Client: The target is a transcriptional regulator: MDDPKLNVWHLAILTAILNLGYMQGERQRIKVSRRKLMLLSHINTLPTYHKYFKQLQDLGYIKYMPSYHPGYRSEVELYQERLSHN

The starting nanobody, numbered sequentially along its chain, is: QLQLVESGGGLVQAGGSLRLSCTASGRPVVAGWFRQGPGKEREFVALIAWESGATYYADSVKGRFTISRDNAKNTLYLQMNSLKSEDTAVYYCAAIGLDTDTGRLAPYWGKGTRVTVSS

Predicted complex (target, then binder):
């Protein structure tokens, strides 16, 4: 399966992730926050952001690793679940 | 590893046009352009989903820049029209693609190509 369902909101979020990864010098585990991702993606409403961020996870493009500990940041890993299907 | 090589940068007068190219050593999942102007932080320009062709542009370039790709050549393009002095920057190709060593997606960046817009 290719990426036929990626739309402008998915691309906006992926743009933000790429930007953060470059700024941090990280390729694998990129430190993120909802505020930074919304700012860099220009998605200004929580319901829209949450919907398309979850879709990127469901489609297998990202893996989100939240942090619930003060002083530690949540992370995103670029991910490809669908390779095993052929 | 996926390699990205930009070309097409140069000097152009304000109001002019320029076309940037980026050749990828393999097929991206998404690809696009970022730029960094003198004394500025790097900023997003445009992104395209490789399979569907869906695009996303920064507000500052909408209507003036067009991103496209040639699937057969794994080549990304940025057509820049109505150039302004504020478009002066190093333009970086960026992509998300398969890392063949790990089998996972990874981000990749080119070394950049310089665009100078003179008044």
């Amino acid at each position: 399966m290719d990426d036929p369902k990626l739309n402008v909101w998915h691309l906006a979020i992926l743009t933000a992730i790429l930007n953060l990864g470059y700024m941090q010098g990280e390729r694998q585990r990129i430190k993120v926050s909802r505020r930074k991702l919304m700012l860099l993606s220009h998605i200004n409403t929580l319901p829209t952001y949450h919907k398309y961020f979850k879709q990127l996870q469901d489609l297998g493009y990202i893996k989100y690793m939240p942090s619930y500990h003060p002083g530690y940041r949540s992370e995103v890993e670029l991910y490809q679940e669908r390779l095993s299907h052929n | 590893q996926l390699q990205l090589v930009e070309s097409g940068g140069g000097l152009v007068q304000a109001g002019g046009s320029l076309r940037l190219s980026c050749t990828a050593s393999g097929r991206p999942v998404v690809a696009g352009w970022f730029r960094q102007g003198p004394g500025k932080e790097r900023e997003f320009v445009a992104l395209i989903a490789w399979e569907s062709g869906a695009t996303y542009y920064a507000d500052s370039v909408k209507g003036r820049f067009t991103i496209s790709r040639d699937n057969a050549k794994n080549t990304l393009y940025l057509q820049m029209n109505s150039l302004k002095s504020e478009d002066t920057a190093v333009y970086y190709c960026a992509a998300i693609g398969l890392d063949t060593d790990t089998g996972r997606l990874a981000p990749y960046w080119g070394k950049g190509t310089r665009v100078t817009v003179s008044s």

Consultant: All structures and outcomes here are computational predictions, not measurements.

Client: How does the first round, A49->M/A54->Y on the binder, turn out?

Consultant: It is far inferior to the start by the score. Binder A49 originally rests against target L6 and L11, while A54 grazes L6, N7 and L11. The variant has no reliable predicted placement. The larger side chains may crowd this patch, but neither can be blamed separately.

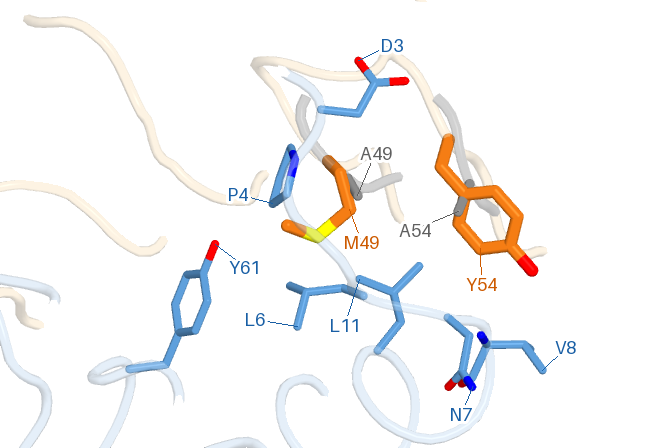
Binder A49->M/A54->Y near target L6, N7 and L11, with old side chains gray, new ones orange and target residues blue. The close-ups each come from a single predicted structure, whose polar contacts are dashed; the text goes by what most predictions agree on, which may be fewer bonds.

Client: What about T55->Y/I96->Y?

Consultant: By the score this pair is far inferior, so the start remains the current lead. Binder T55 only skims target V8 and L11, whereas I96 nestles against target L14 and L18. With both tyrosines, the binding arrangement becomes uncertain. A bulky ring with a polar tip may fit poorly against those leucines.

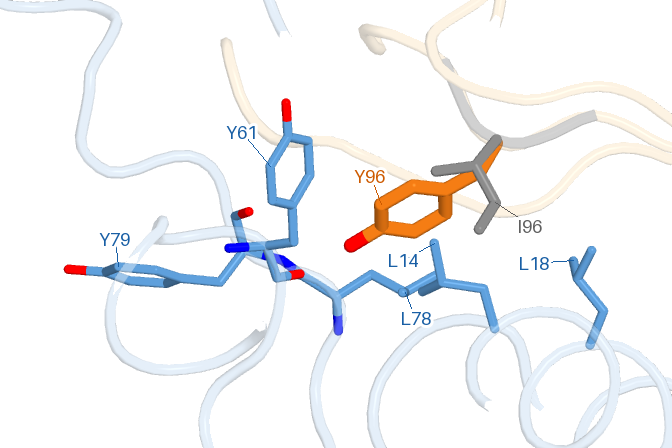
Binder I96->Y, overlaid on the earlier design's pose, near target L14, L18 and L78.

Client: And S52->N?

Consultant: It is level with the current lead and is not kept. Binder S52 hardly reaches target L6, while the longer asparagine hydrogen-bonds to that residue's backbone. The new bond may merely replace one with water.

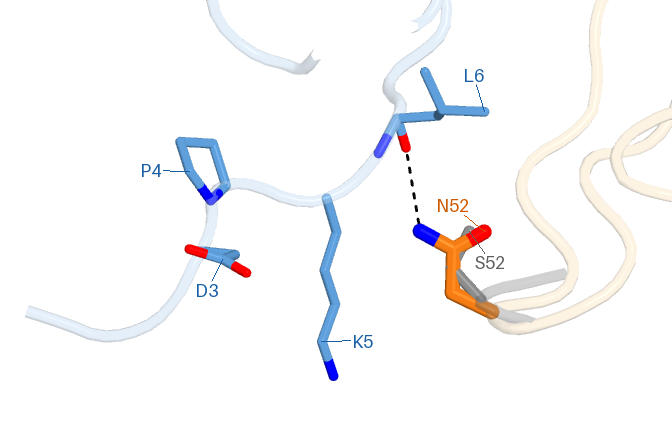
Binder S52->N beside target D3, P4, K5 and L6.

Client: What does L105->Y do?

Consultant: The score rates it inferior, so leucine stays. Binder L105 lies against target L78, Y79 and Q80, and the tyrosine version cannot be placed with confidence. Its longer, rigid ring may be hard to accommodate.

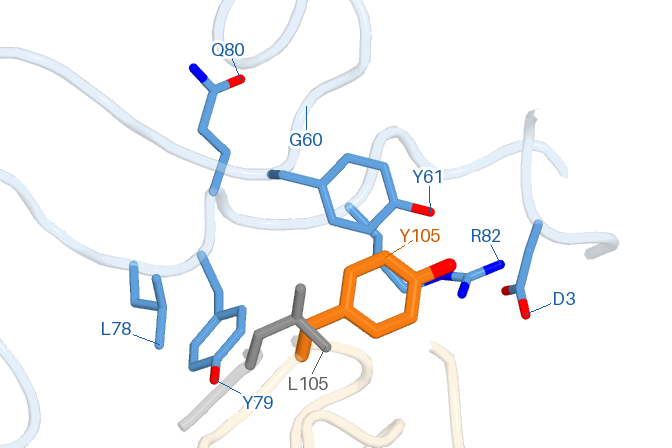
Binder L105->Y among target Y61, L78, Y79 and Q80.

Client: How does Y56->D/A106->Q compare?

Consultant: It is inferior by the score and is dropped. Binder Y56 covers target V8, L11 and A12 and hydrogen-bonds to the backbone of target S41; binder A106 brushes target R27 and L78. No dependable complex emerges for the variant. Putting a charge against nonpolar residues is a plausible cost, though the glutamine could also contribute.

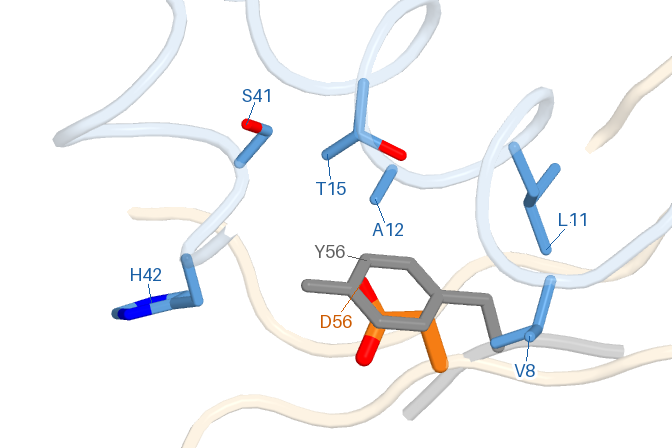
Binder Y56->D facing target V8, L11, A12 and S41.

Client: What happens with E51->R?

Consultant: This design is far superior by the score and becomes the current lead. Binder E51 sits close to target D3, bringing negative charges together. Arginine forms no consistent contact in this round, so the gain probably reflects relief of that repulsion, perhaps with some longer-range attraction.

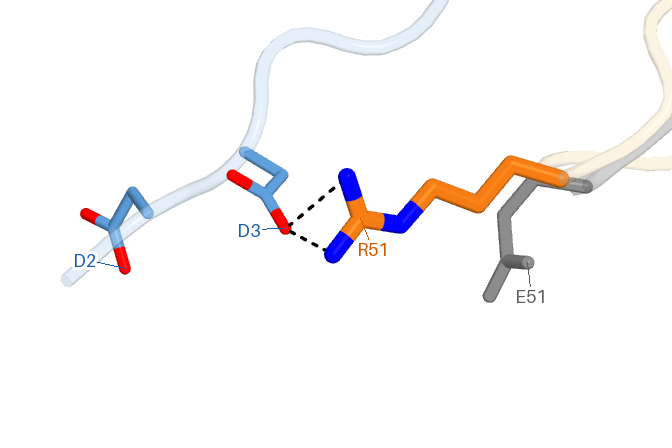
Binder E51->R near target D2 and D3.

Client: With R51 in place, how does S52->N/P107->F fare?

Consultant: The pair is superior by the score, and both changes carry forward. Binder N52 again bonds to the backbone of target L6. Binder P107 lies against target R27 and L78; phenylalanine instead meets L18, Y22 and R27. It keeps the hydrogen bond from its backbone to R27 and adds one between the two backbones, plausibly because it has the amide hydrogen that proline lacks.

Elsewhere, binder W109 gains contact with target R27, binder Y56 loses its bond to target S41, and binder I96 leaves target L14. The earlier neutral result for S52->N points toward position 107, but that comparison lacks R51.

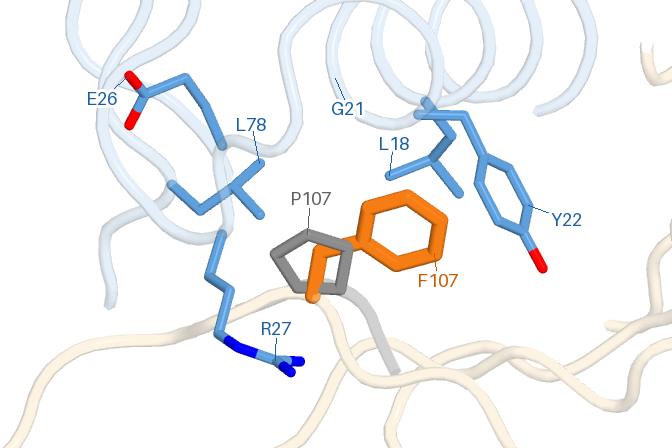
Binder P107->F beside target L18, Y22, R27 and L78.

Client: What comes of R104->N?

Consultant: The score is about unchanged, and arginine stays. Binder R104 leans on target E77 and Y79 and forms a salt bridge with E77, whereas asparagine only grazes that area. The bridge therefore appears dispensable, perhaps because water competes well for both charges.

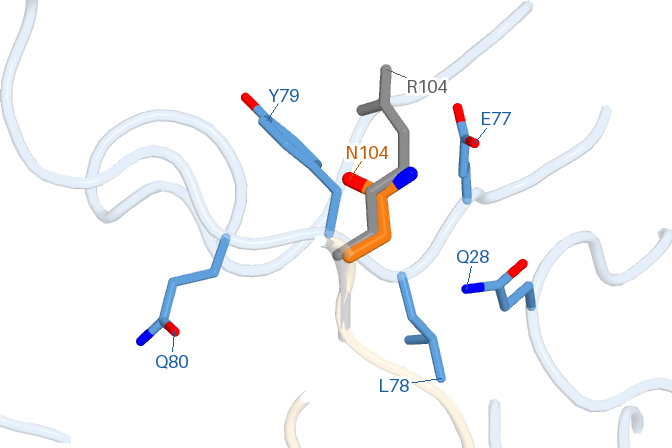
Binder R104->N near target Q28, E77 and Y79.

Client: And Y56->Q?

Consultant: Far inferior by the score, it is discarded. In the current lead, binder Y56 spans target V8, L11, A12 and T15. Glutamine retains only A12, and binder L47 also loses contact with target L11. This helix face seems to need broad, largely nonpolar cover, which also fits the earlier result involving aspartate.

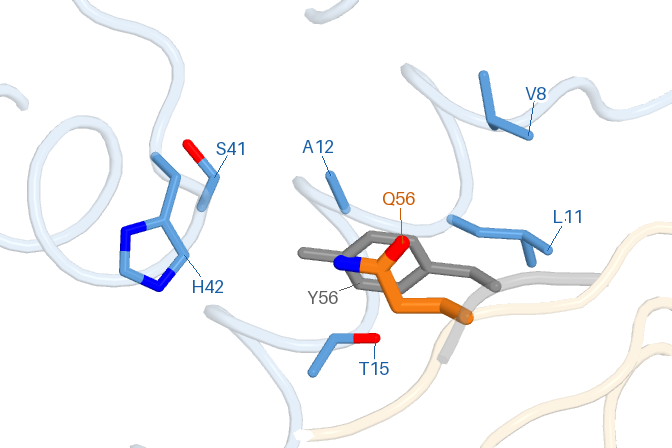
Binder Y56->Q facing target V8, L11, A12 and T15.

Client: Where does F107->I land?

Consultant: Isoleucine is superior by the score and joins the current lead. It preserves both hydrogen bonds to target R27 and the packing against L18 and R27, while exchanging target Y22 for L78. Binder L47 gains target L18, and binder W109 loses target R27. A compact, branched side chain may fit better between the target's leucines, combining proline's L78 contact with phenylalanine's backbone bonding.

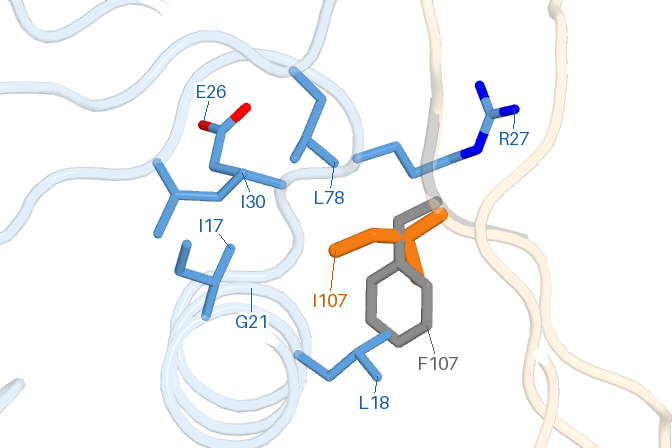
Binder F107->I among target L18, R27 and L78.

Client: What is the result of A106->S?

Consultant: It roughly ties with the current lead, which keeps alanine. Binder A106 now sits against target R27 and Q28; serine instead hydrogen-bonds to R27 and its backbone. Those bonds may only repay the cost of stripping water from the hydroxyl.

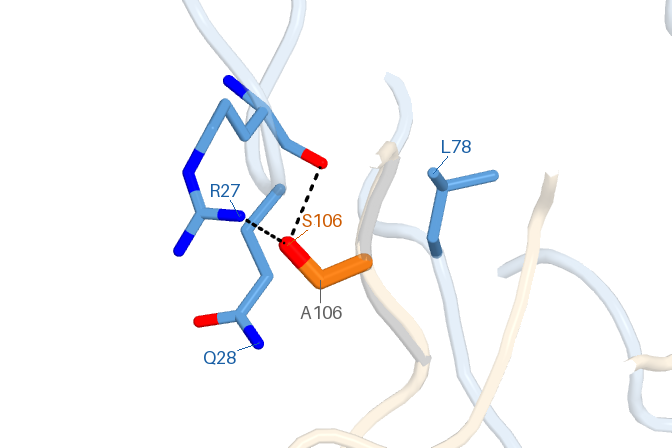
Binder A106->S beside target R27, Q28 and L78.

Client: How about T55->R?

Consultant: Neither superior nor inferior by the score, it is left out. Both threonine and arginine make only glancing contact with target V8 and L11, so the added length and charge seem to find no partner.

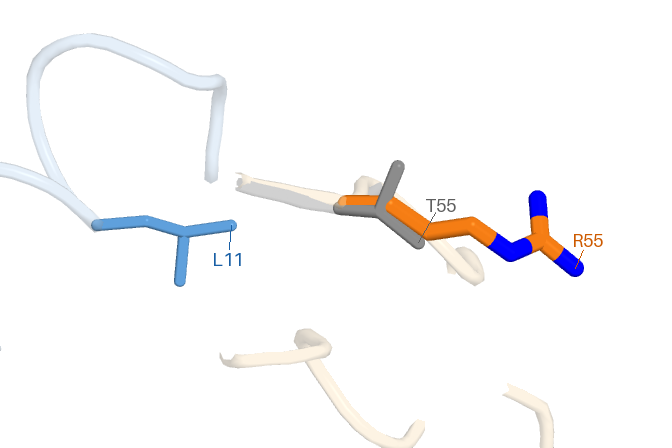
Binder T55->R near target L11.

Client: What follows from D99->E?

Consultant: The designs are comparable by the score, and aspartate remains. Binder D99 hydrogen-bonds to target Q28. The longer glutamate keeps that bond and adds a salt bridge to target R27, a gain possibly offset by having to restrain a more flexible side chain.

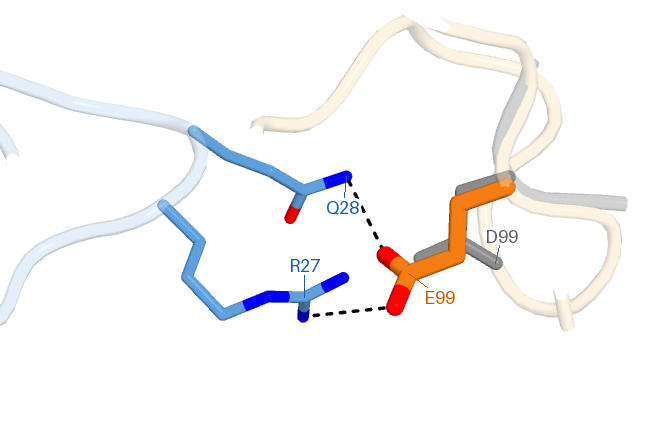
Binder D99->E beside target R27 and Q28.

Client: How does the round with Y108->W go?

Consultant: It comes out about even and is not adopted. Binder Y108 scarcely meets target R27, while tryptophan settles against it, and binder I96 regains target L14. The contacts do not explain why this extra packing brings no advantage.

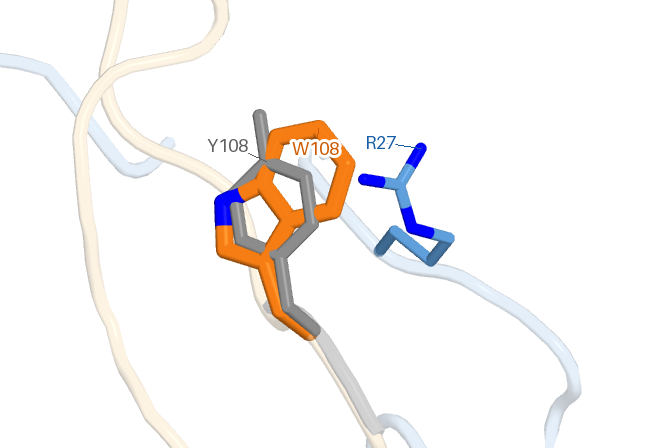
Binder Y108->W next to target R27.

Client: And T55->F/R104->I?

Consultant: The score hardly moves, so neither is carried forward. Binder position 55 still just skims target V8 and L11. At 104, isoleucine gives up the salt bridge but rests against target Q28, E77 and Y79, while binder D99 gains a bridge to target R27. These effects may cancel. Tolerance of a ring at 55 also suggests that I96->Y is the likelier problem in the second round.

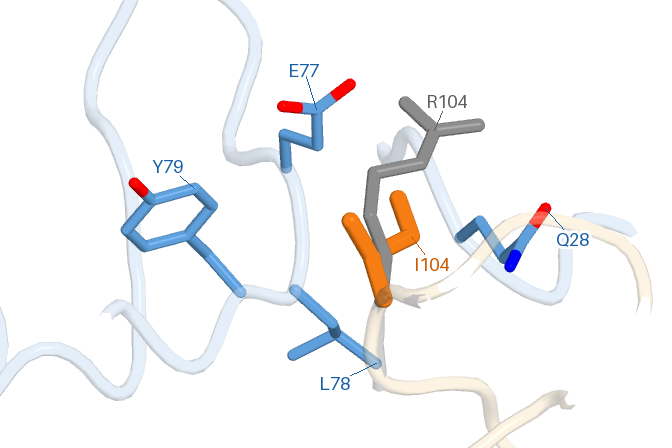
Binder R104->I near target Q28, E77 and Y79.

Client: What does L105->N give?

Consultant: It is on a par with the current lead, and leucine is retained. Binder L105 touches target Y61, L78, Y79 and Q80. Asparagine keeps L78 and Y79, hydrogen-bonds to the backbone of Y79, and bonds through its own backbone to target Q28. Polar contacts may compensate for lost packing, so tyrosine's earlier trouble here looks more like size than polarity.

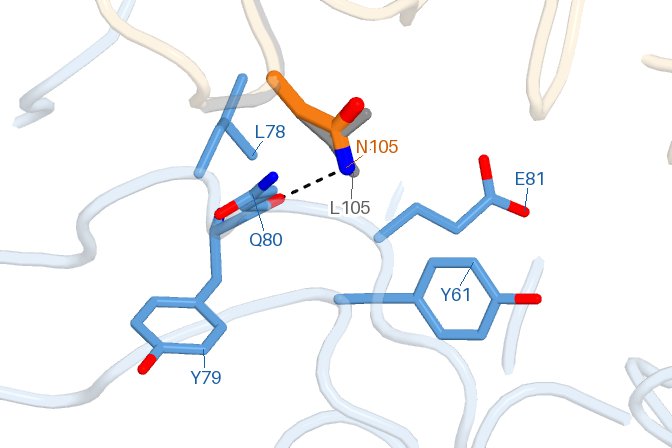
Binder L105->N among target Y61, L78, Y79 and Q80.

Client: Which design is best overall?

Consultant: The one carrying E51->R/S52->N/P107->I is far superior to the start by the score, and its interface is confidently predicted: QLQLVESGGGLVQAGGSLRLSCTASGRPVVAGWFRQGPGKEREFVALIAWRNGATYYADSVKGRFTISRDNAKNTLYLQMNSLKSEDTAVYYCAAIGLDTDTGRLAIYWGKGTRVTVSS

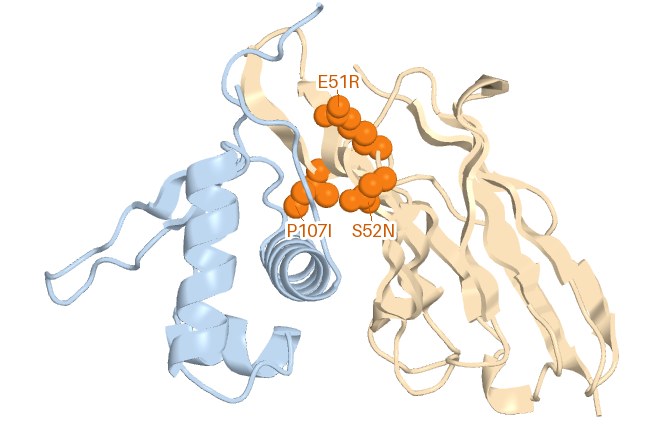
The whole final complex, with the target pale blue, the binder pale orange and side chains that differ from the start as orange spheres.

Client: So what does this target want from a binder?

Consultant: The predictions favor nonpolar cover over the target's helical surface. Binder Y56 has the clearest support, laying its ring across target V8, L11, A12 and T15. At binder 107, they prefer a branched hydrophobic residue that meets target L18 and L78 while its backbone bonds to R27. Near target D3, they favor arginine over an acid at binder 51. Binder F34, F44, L47 and W109 also line the modelled interface, though no change tests them.

They argue against glutamine at binder 56 and tyrosine at 105, where leucine or asparagine serves. Less certainly, because those changes come paired, they discourage enlarging binder A49, A54 or I96. Binder positions 55 and 104 appear tolerant, and extra polar bonds at 52, 99 or 106 do little alone for predicted binding. Close nonpolar fit and avoiding like charges seem to matter more than adding contacts.